The target is an RrF2 family transcriptional regulator from Sulfitobacter pacificus.

Target sequence: MQIDKFSDYALRVMMVLAVRSPQRASAREIAGVFGISENHVAKIATALVREGYVVSQRGRAGGLSLAIPAAEISVGALLRRIKSQPPVAECFAESGSCLIMPACGLRSPLKEAQEAFFAVLDGYSLADITKQQRALARLLPEPS

Starting binder: GNSSRRREALRLEILWYYIKFDLYVNIYKALKKLAKKTGNEAFYKAAKYIKKDIKEEAKILKSLLKKLESS

Predicted structure:
Amino acid sequence: MQIDKFSDYALRVMMVLAVRSPQRASAREIAGVFGISENHVAKIATALVREGYVVSQRGRAGGLSLAIPAAEISVGALLRRIKSQPPVAECFAESGSCLIMPACGLRSPLKEAQEAFFAVLDGYSLADITKQQRALARLLPEPS
Amino acid sequence: GNSSRRREALRLEILWYYIKFDLYVNIYKALKKLAKKTGNEAFYKAAKYIKKDIKEEAKILKSLLKKLESS
Repeated sequence: MQIDKFSDYALRVMMVLAVRSPQRASAREIAGVFGISENHVAKIATALVREGYVVSQRGRAGGLSLAIPAAEISVGALLRRIKSQPPVAECFAESGSCLIMPACGLRSPLKEAQEAFFAVLDGYSLADITKQQRALARLLPEPS
Repeated sequence: GNSSRRREALRLEILWYYIKFDLYVNIYKALKKLAKKTGNEAFYKAAKYIKKDIKEEAKILKSLLKKLESS
């Protein structure tokens, strides 16, 4: 159980925007930082804009920026929203009467583990993880 | 210059892996605690998978640090 690739890159995008705030960052710039395609960054940005975490501004002074203060962005909530569909919702829609979801016997324990995963992340804001990043940056080697 | 921006980009990536490592360690601890409290084998399995991922992320971080030292 882990953060999937899409969610991992979404958090990286958010980290970059938080560190560079109030300056905007382009998708090309962010793609260059993490060695991923501009198309992948664009798909991530679209999801983050849709969920209300990021503002995309067009034009020459354009780019991406945070829509909400970093201190108000819960990491756990962000990840839940960008994953979009819990498996439980699909089971409800399909059966309509499946309260325990018989075909999901193993899914119930897995759902609890997944929720524990997100509950730990609920204890972190975007500001929390970027402050820790800045503290660690002071300890990293720099070019002379 | 390009060299300066590449080093900054590499530093940000290294810092992301440090942060992710810390988050995963805390998730691992929470899952172990839940496994002990509930007796539910699924939490032990999840903790085992997270521990494996922590090890792989550590290898990536070491590689990135070597790359920074050579730049």

Every structure and outcome below is a computed prediction, and none has been tested by experiment.

Does L15H, in the binder's first helix, leave binding better or worse than in the parent sequence, the best design so far? Neither; predicted binding is about equal. Leucine lies against target Q133, L136, A137 and L140, while histidine keeps only the first two. The extra nonpolar contact seems dispensable, and L15 stays.

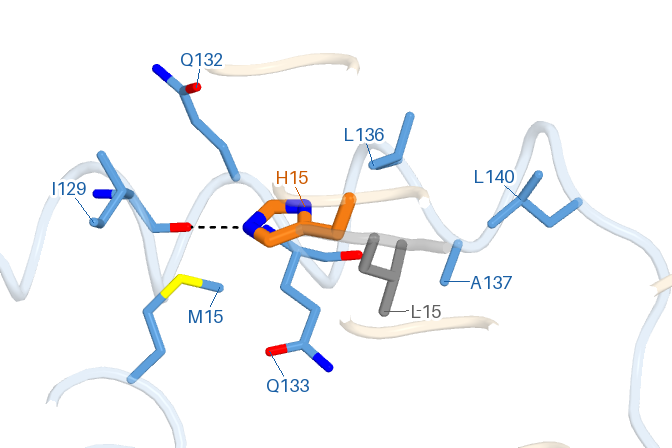
L15H near target Q133, L136, A137 and L140, with the old side chain gray, the new one orange and target residues blue. The close-ups each come from a single predicted structure, whose polar contacts are dashed; a bond that most other predictions lack is treated as absent in the text.

Is L12I a good or bad idea for binding? Neither, really; modelled binding holds steady. This first-helix leucine rests on target V33, and isoleucine also reaches F34 and L140. Elsewhere, binder Y24 loses a hydrogen bond to the backbone of target I3, so gains and losses may cancel. L12 stays.

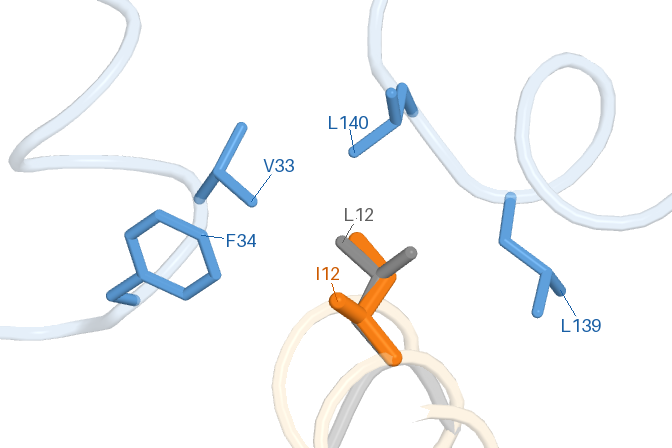
L12I beside target V33, F34 and L140.

How does binding shift, if at all, with I14V? No real shift is predicted. Isoleucine, in the first helix, only grazes target L140, and the shorter valine makes no lasting contact. There seems little to lose, and the parent sequence stands.

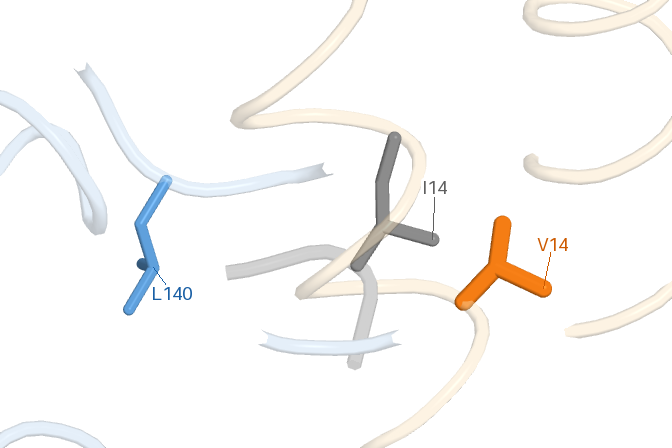
I14V near target L140.

How should E13L/Y17Q/N40I rank against the parent sequence? Below it in predicted binding, with no reliable pose. In the parent's first helix, E13 forms a salt bridge with target R12 and Y17 hydrogen-bonds to it, while loop residue N40 brushes target P109 and E112. Replacing two polar residues with nonpolar ones near these charges may be costly, but no single change can be blamed. All are dropped.

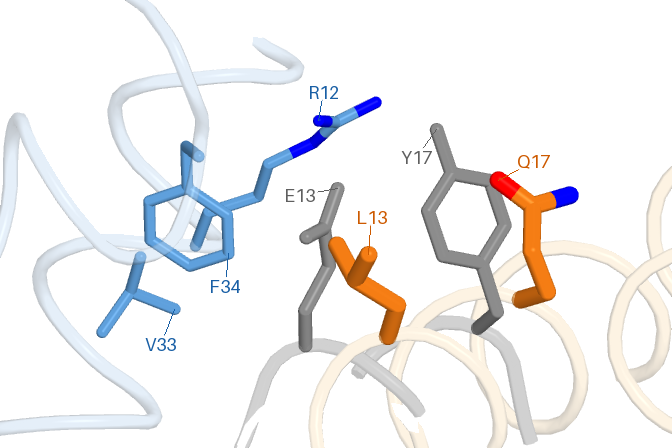
E13L and Y17Q near target R12, V33 and F34.

Is Y17Q alone affinity-enhancing, affinity-reducing or neutral? Neutral, by prediction. Glutamine gives up the hydrogen bond and merely skims target R12. That bond appears optional, which points to E13L, N40I or the combination as the previous trial's problem. Y17 stays.

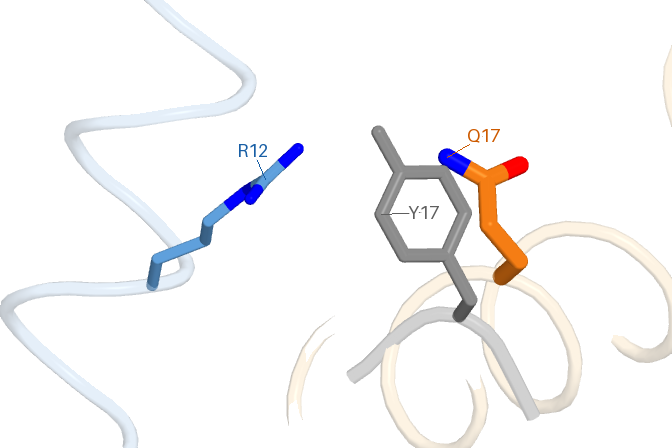
Y17Q beside target R12.

What happens to binding with Y49E? It is predicted to improve. In the second helix, tyrosine and glutamate alike make only glancing contact with target M1, and binder L12 gains a contact with target L139. These contacts do not clearly explain the gain. E49 joins the parent sequence.

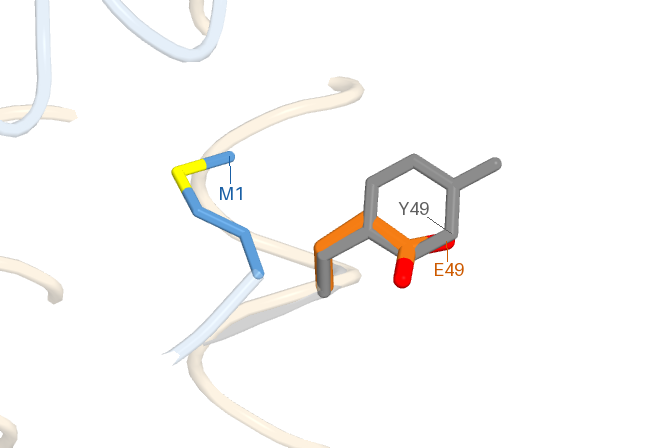
Y49E near target M1.

Does I19L/L23F/I50R leave binding better or worse? Far worse in the prediction, which finds no dependable pose. In the parent, first-helix I19 and L23 both meet target I129, L23 also meets Y124, and second-helix I50 rests on F117. A bulkier ring or a charged arginine could disrupt this hydrophobic packing, though their effects cannot be separated. The changes are discarded.

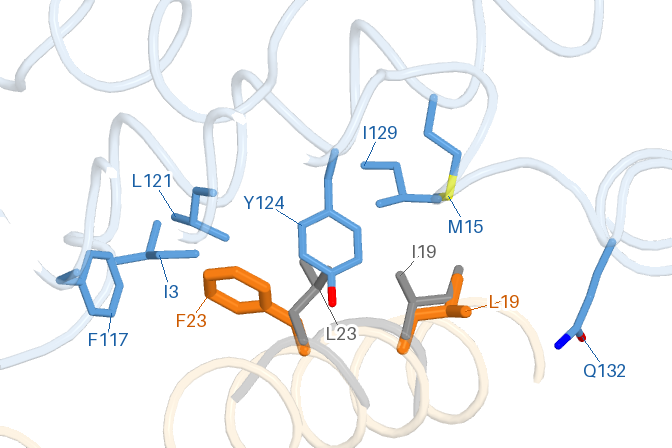
L23F and I19L among target M15, L121, Y124 and I129.

Is D22F a good idea or a bad one? A good one; predicted affinity rises sharply. The first-helix aspartate has no stable partner, whereas phenylalanine lies against target Y124 and Q132. The pose shifts, bringing binder L15 onto target M15 and Q133 while binder L12 leaves target F34 and L139. The ring probably helps by covering surface that a small, charged side chain leaves unused. F22 is carried forward.

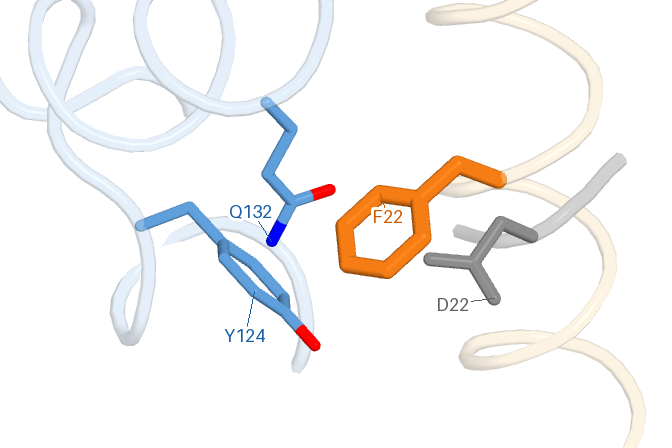
D22F beside target Y124 and Q132.

Does binding shift with Y17H? Not appreciably, in the model. Tyrosine now only brushes target R12, and histidine has no steady partner. As with glutamine, position 17 seems tolerant. The parent sequence is unchanged.

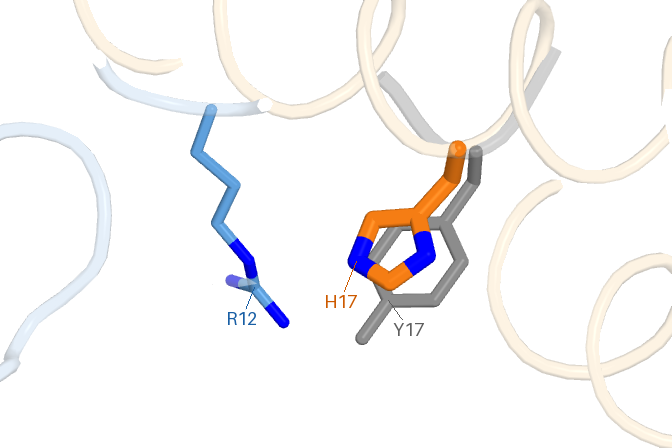
Y17H near target R12.

Where does R11E/K20M/F43Y rank against the parent sequence? Level with it in predicted binding. First-helix position 11 stays marginal near target L140. Methionine at 20 loses lysine's salt bridge with target D8 and grazes I3 and L11. In the second helix, tyrosine keeps phenylalanine's contacts with target E112 and A113 and adds A116. Either the salt bridge matters little or other contacts compensate. None of the changes is kept.

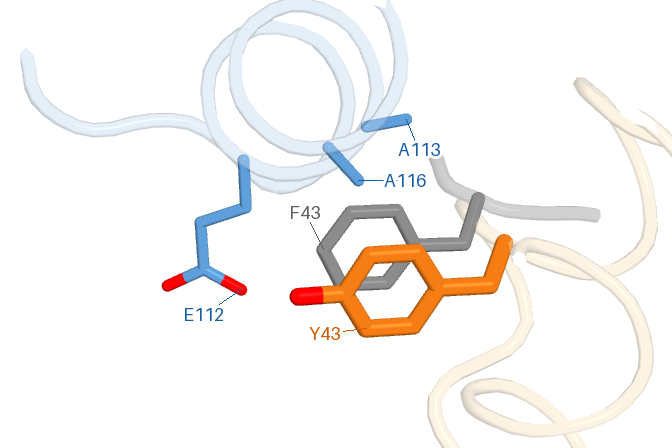
F43Y beside target E112, A113 and A116.

Does Y18N/F22A/I50S enhance affinity, reduce it or leave it alone? It greatly reduces predicted affinity. First-helix Y18 covers target Q132 and L136, F22 covers Y124 and Q132, and I50 meets F117. None of the smaller replacements holds a contact. Lost packing is the likely cause, although each position's share is unknown. The parent sequence stands.

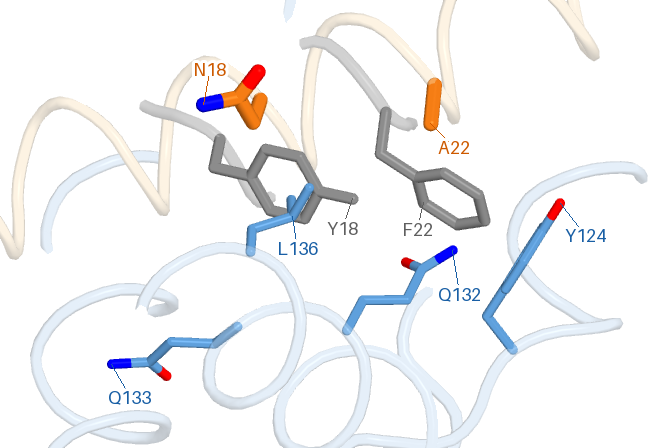
Y18N and F22A near target Y124, Q132 and L136.

What happens with Y17L/K20E/Y24F? Predicted binding gets much weaker, and no trustworthy pose emerges. Y17 has little contact to lose, but K20E puts a negative charge where lysine pairs with target D8. Y24F, also in the first helix, removes the hydroxyl that can hydrogen-bond to the backbone of target I3. Repulsion would explain why glutamate might hurt where methionine is tolerated, but it is not tested alone. All are dropped.

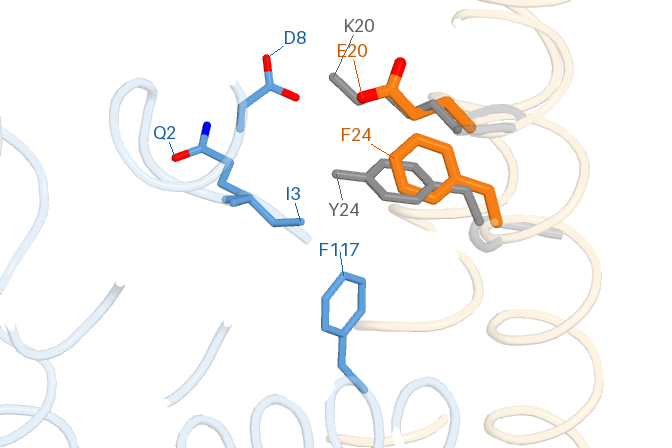
Y24F and K20E near target I3, D8 and F117.

Is binding better or worse with A42S? Neither; it is computed to be about equal. Serine keeps this second-helix alanine's contact with target P109 and adds a hydrogen bond to its backbone. That bond may only replace one with water. A42 stays.

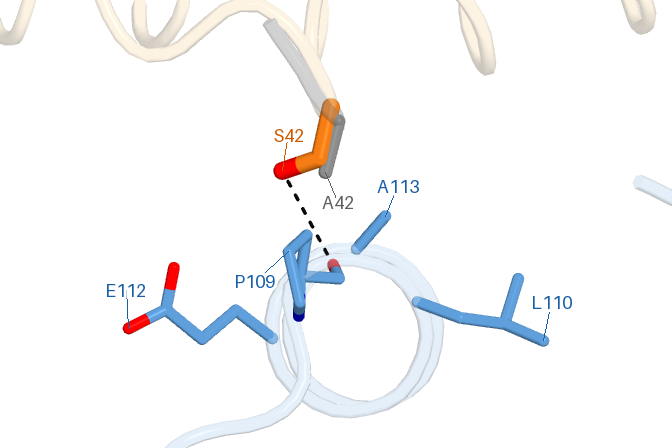
A42S beside target P109 and E112.

Is E8R a good or bad idea? A bad one; expected binding drops steeply. Early in the first helix, glutamate forms a salt bridge with target R20, while arginine finds no steady partner. Binder A9 and L15 also lose their contacts with target V33 and M15, respectively. Turning attraction into repulsion plausibly unsettles this end of the helix. E8 is retained.

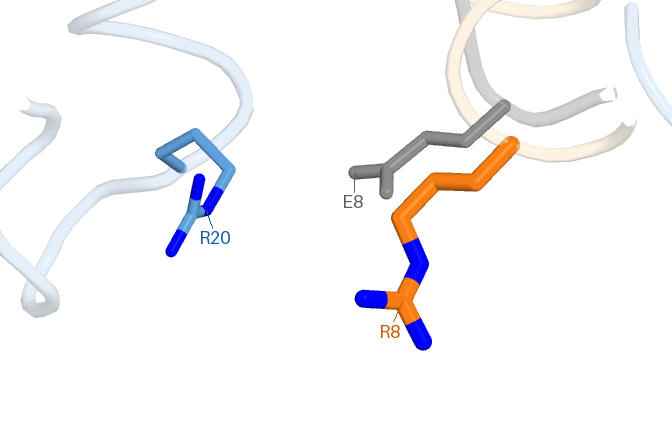
E8R near target R20.

How does binding shift with E13Q/W16F/N40K? It shifts upward in the prediction. E13 only skims target V33 and F34, whereas glutamine sits against both and hydrogen-bonds to the V33 backbone. One turn along, phenylalanine keeps tryptophan's contacts with target L11, R12 and F34 and adds D8 and M15. In the loop, lysine turns a hydrogen bond with target E112 into a salt bridge. Any of these could contribute, and all enter the parent sequence together.

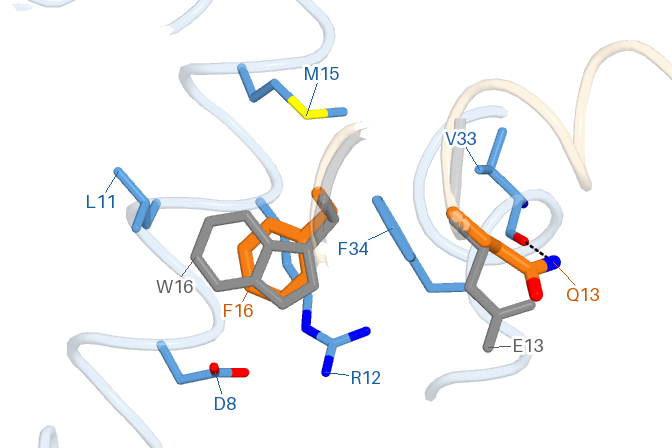
W16F and E13Q among target L11, R12, M15, V33 and F34.

How does F43Y alone rank against the parent sequence? Level with it, as modelled. Both rings lie against target E112 and A113, so the added hydroxyl seems to offer nothing. F43 stays.

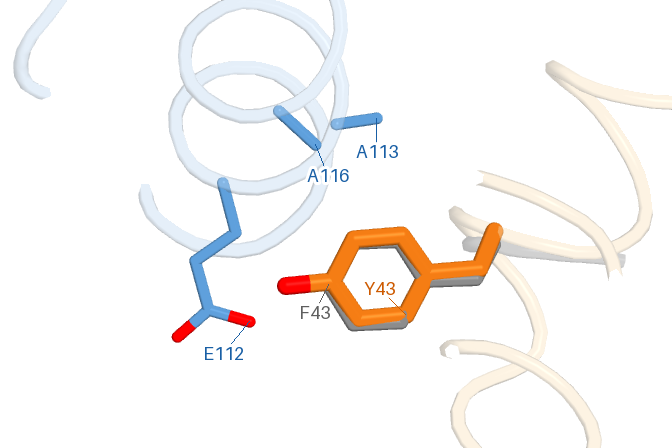
F43Y near target E112, A113 and A116.

Is N26K affinity-enhancing, affinity-reducing or neutral? It is predicted to be neutral. The first-helix asparagine hydrogen-bonds to target Y124, while lysine only brushes V120 and Y124. Binder L23 and D53 gain contacts with target I129 and Q2, respectively, perhaps offsetting the loss. N26 stays.

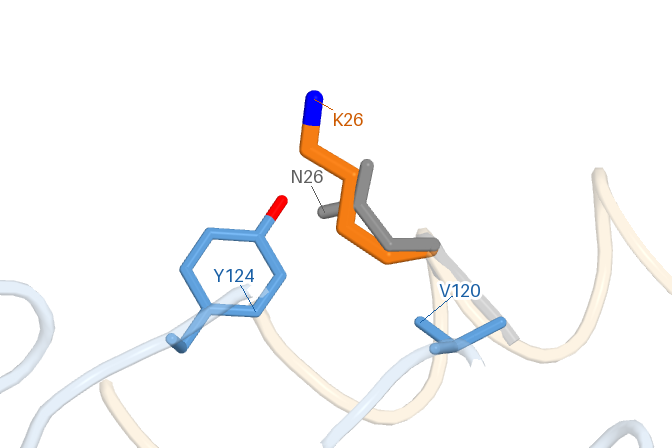
N26K beside target V120 and Y124.

The best design overall carries E13Q/W16F/D22F/N40K/Y49E. It is predicted to bind far better than the starting binder, with a confidently modelled interface.

Its sequence is: GNSSRRREALRLQILFYYIKFFLYVNIYKALKKLAKKTGKEAFYKAAKEIKKDIKEEAKILKSLLKKLESS

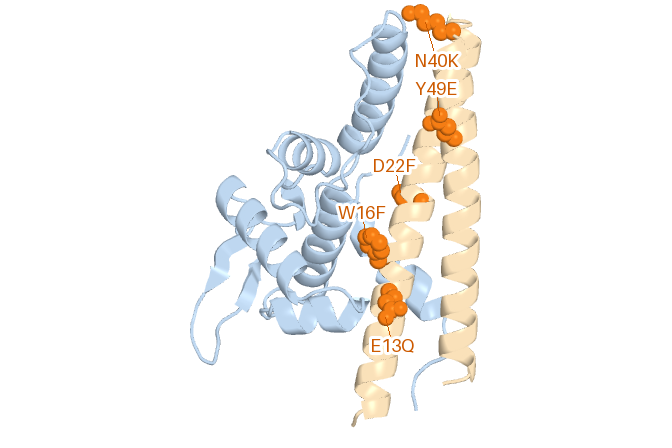
The final complex, with the target pale blue, the binder pale orange and the changed side chains as orange spheres.

What does this target want from a binder? The predictions favor a first helix with a broad nonpolar face. The clearest gain comes from an aromatic ring at binder position 22, against target Y124. Around it, binder Y18 covers target L136, binder I19, L23 and I27 meet the surface formed by target F117, L121 and I129, and second-helix I50 adds to the contact with F117. Binder F16 fits among target L11, M15 and F34.

Among polar residues, the predictions favor an acid at binder position 8, near target R20, and glutamate over tyrosine at 49. Q13 by the target V33 backbone and K40 by target E112 are supported only as a set with F16. Binder positions 12, 14, 15, 17, 26, 42 and 43 accept the single changes tried, and an extra contact or hydrogen bond is no guarantee of a gain.

The models argue most directly against arginine at binder position 8. On the evidence of combined changes, they also disfavor shrinking 18, 22 and 50, adding bulk or charge to the packing at 23 and 50, nonpolar residues at 13 and 40, and an acid at 20 together with loss of the Y24 hydroxyl.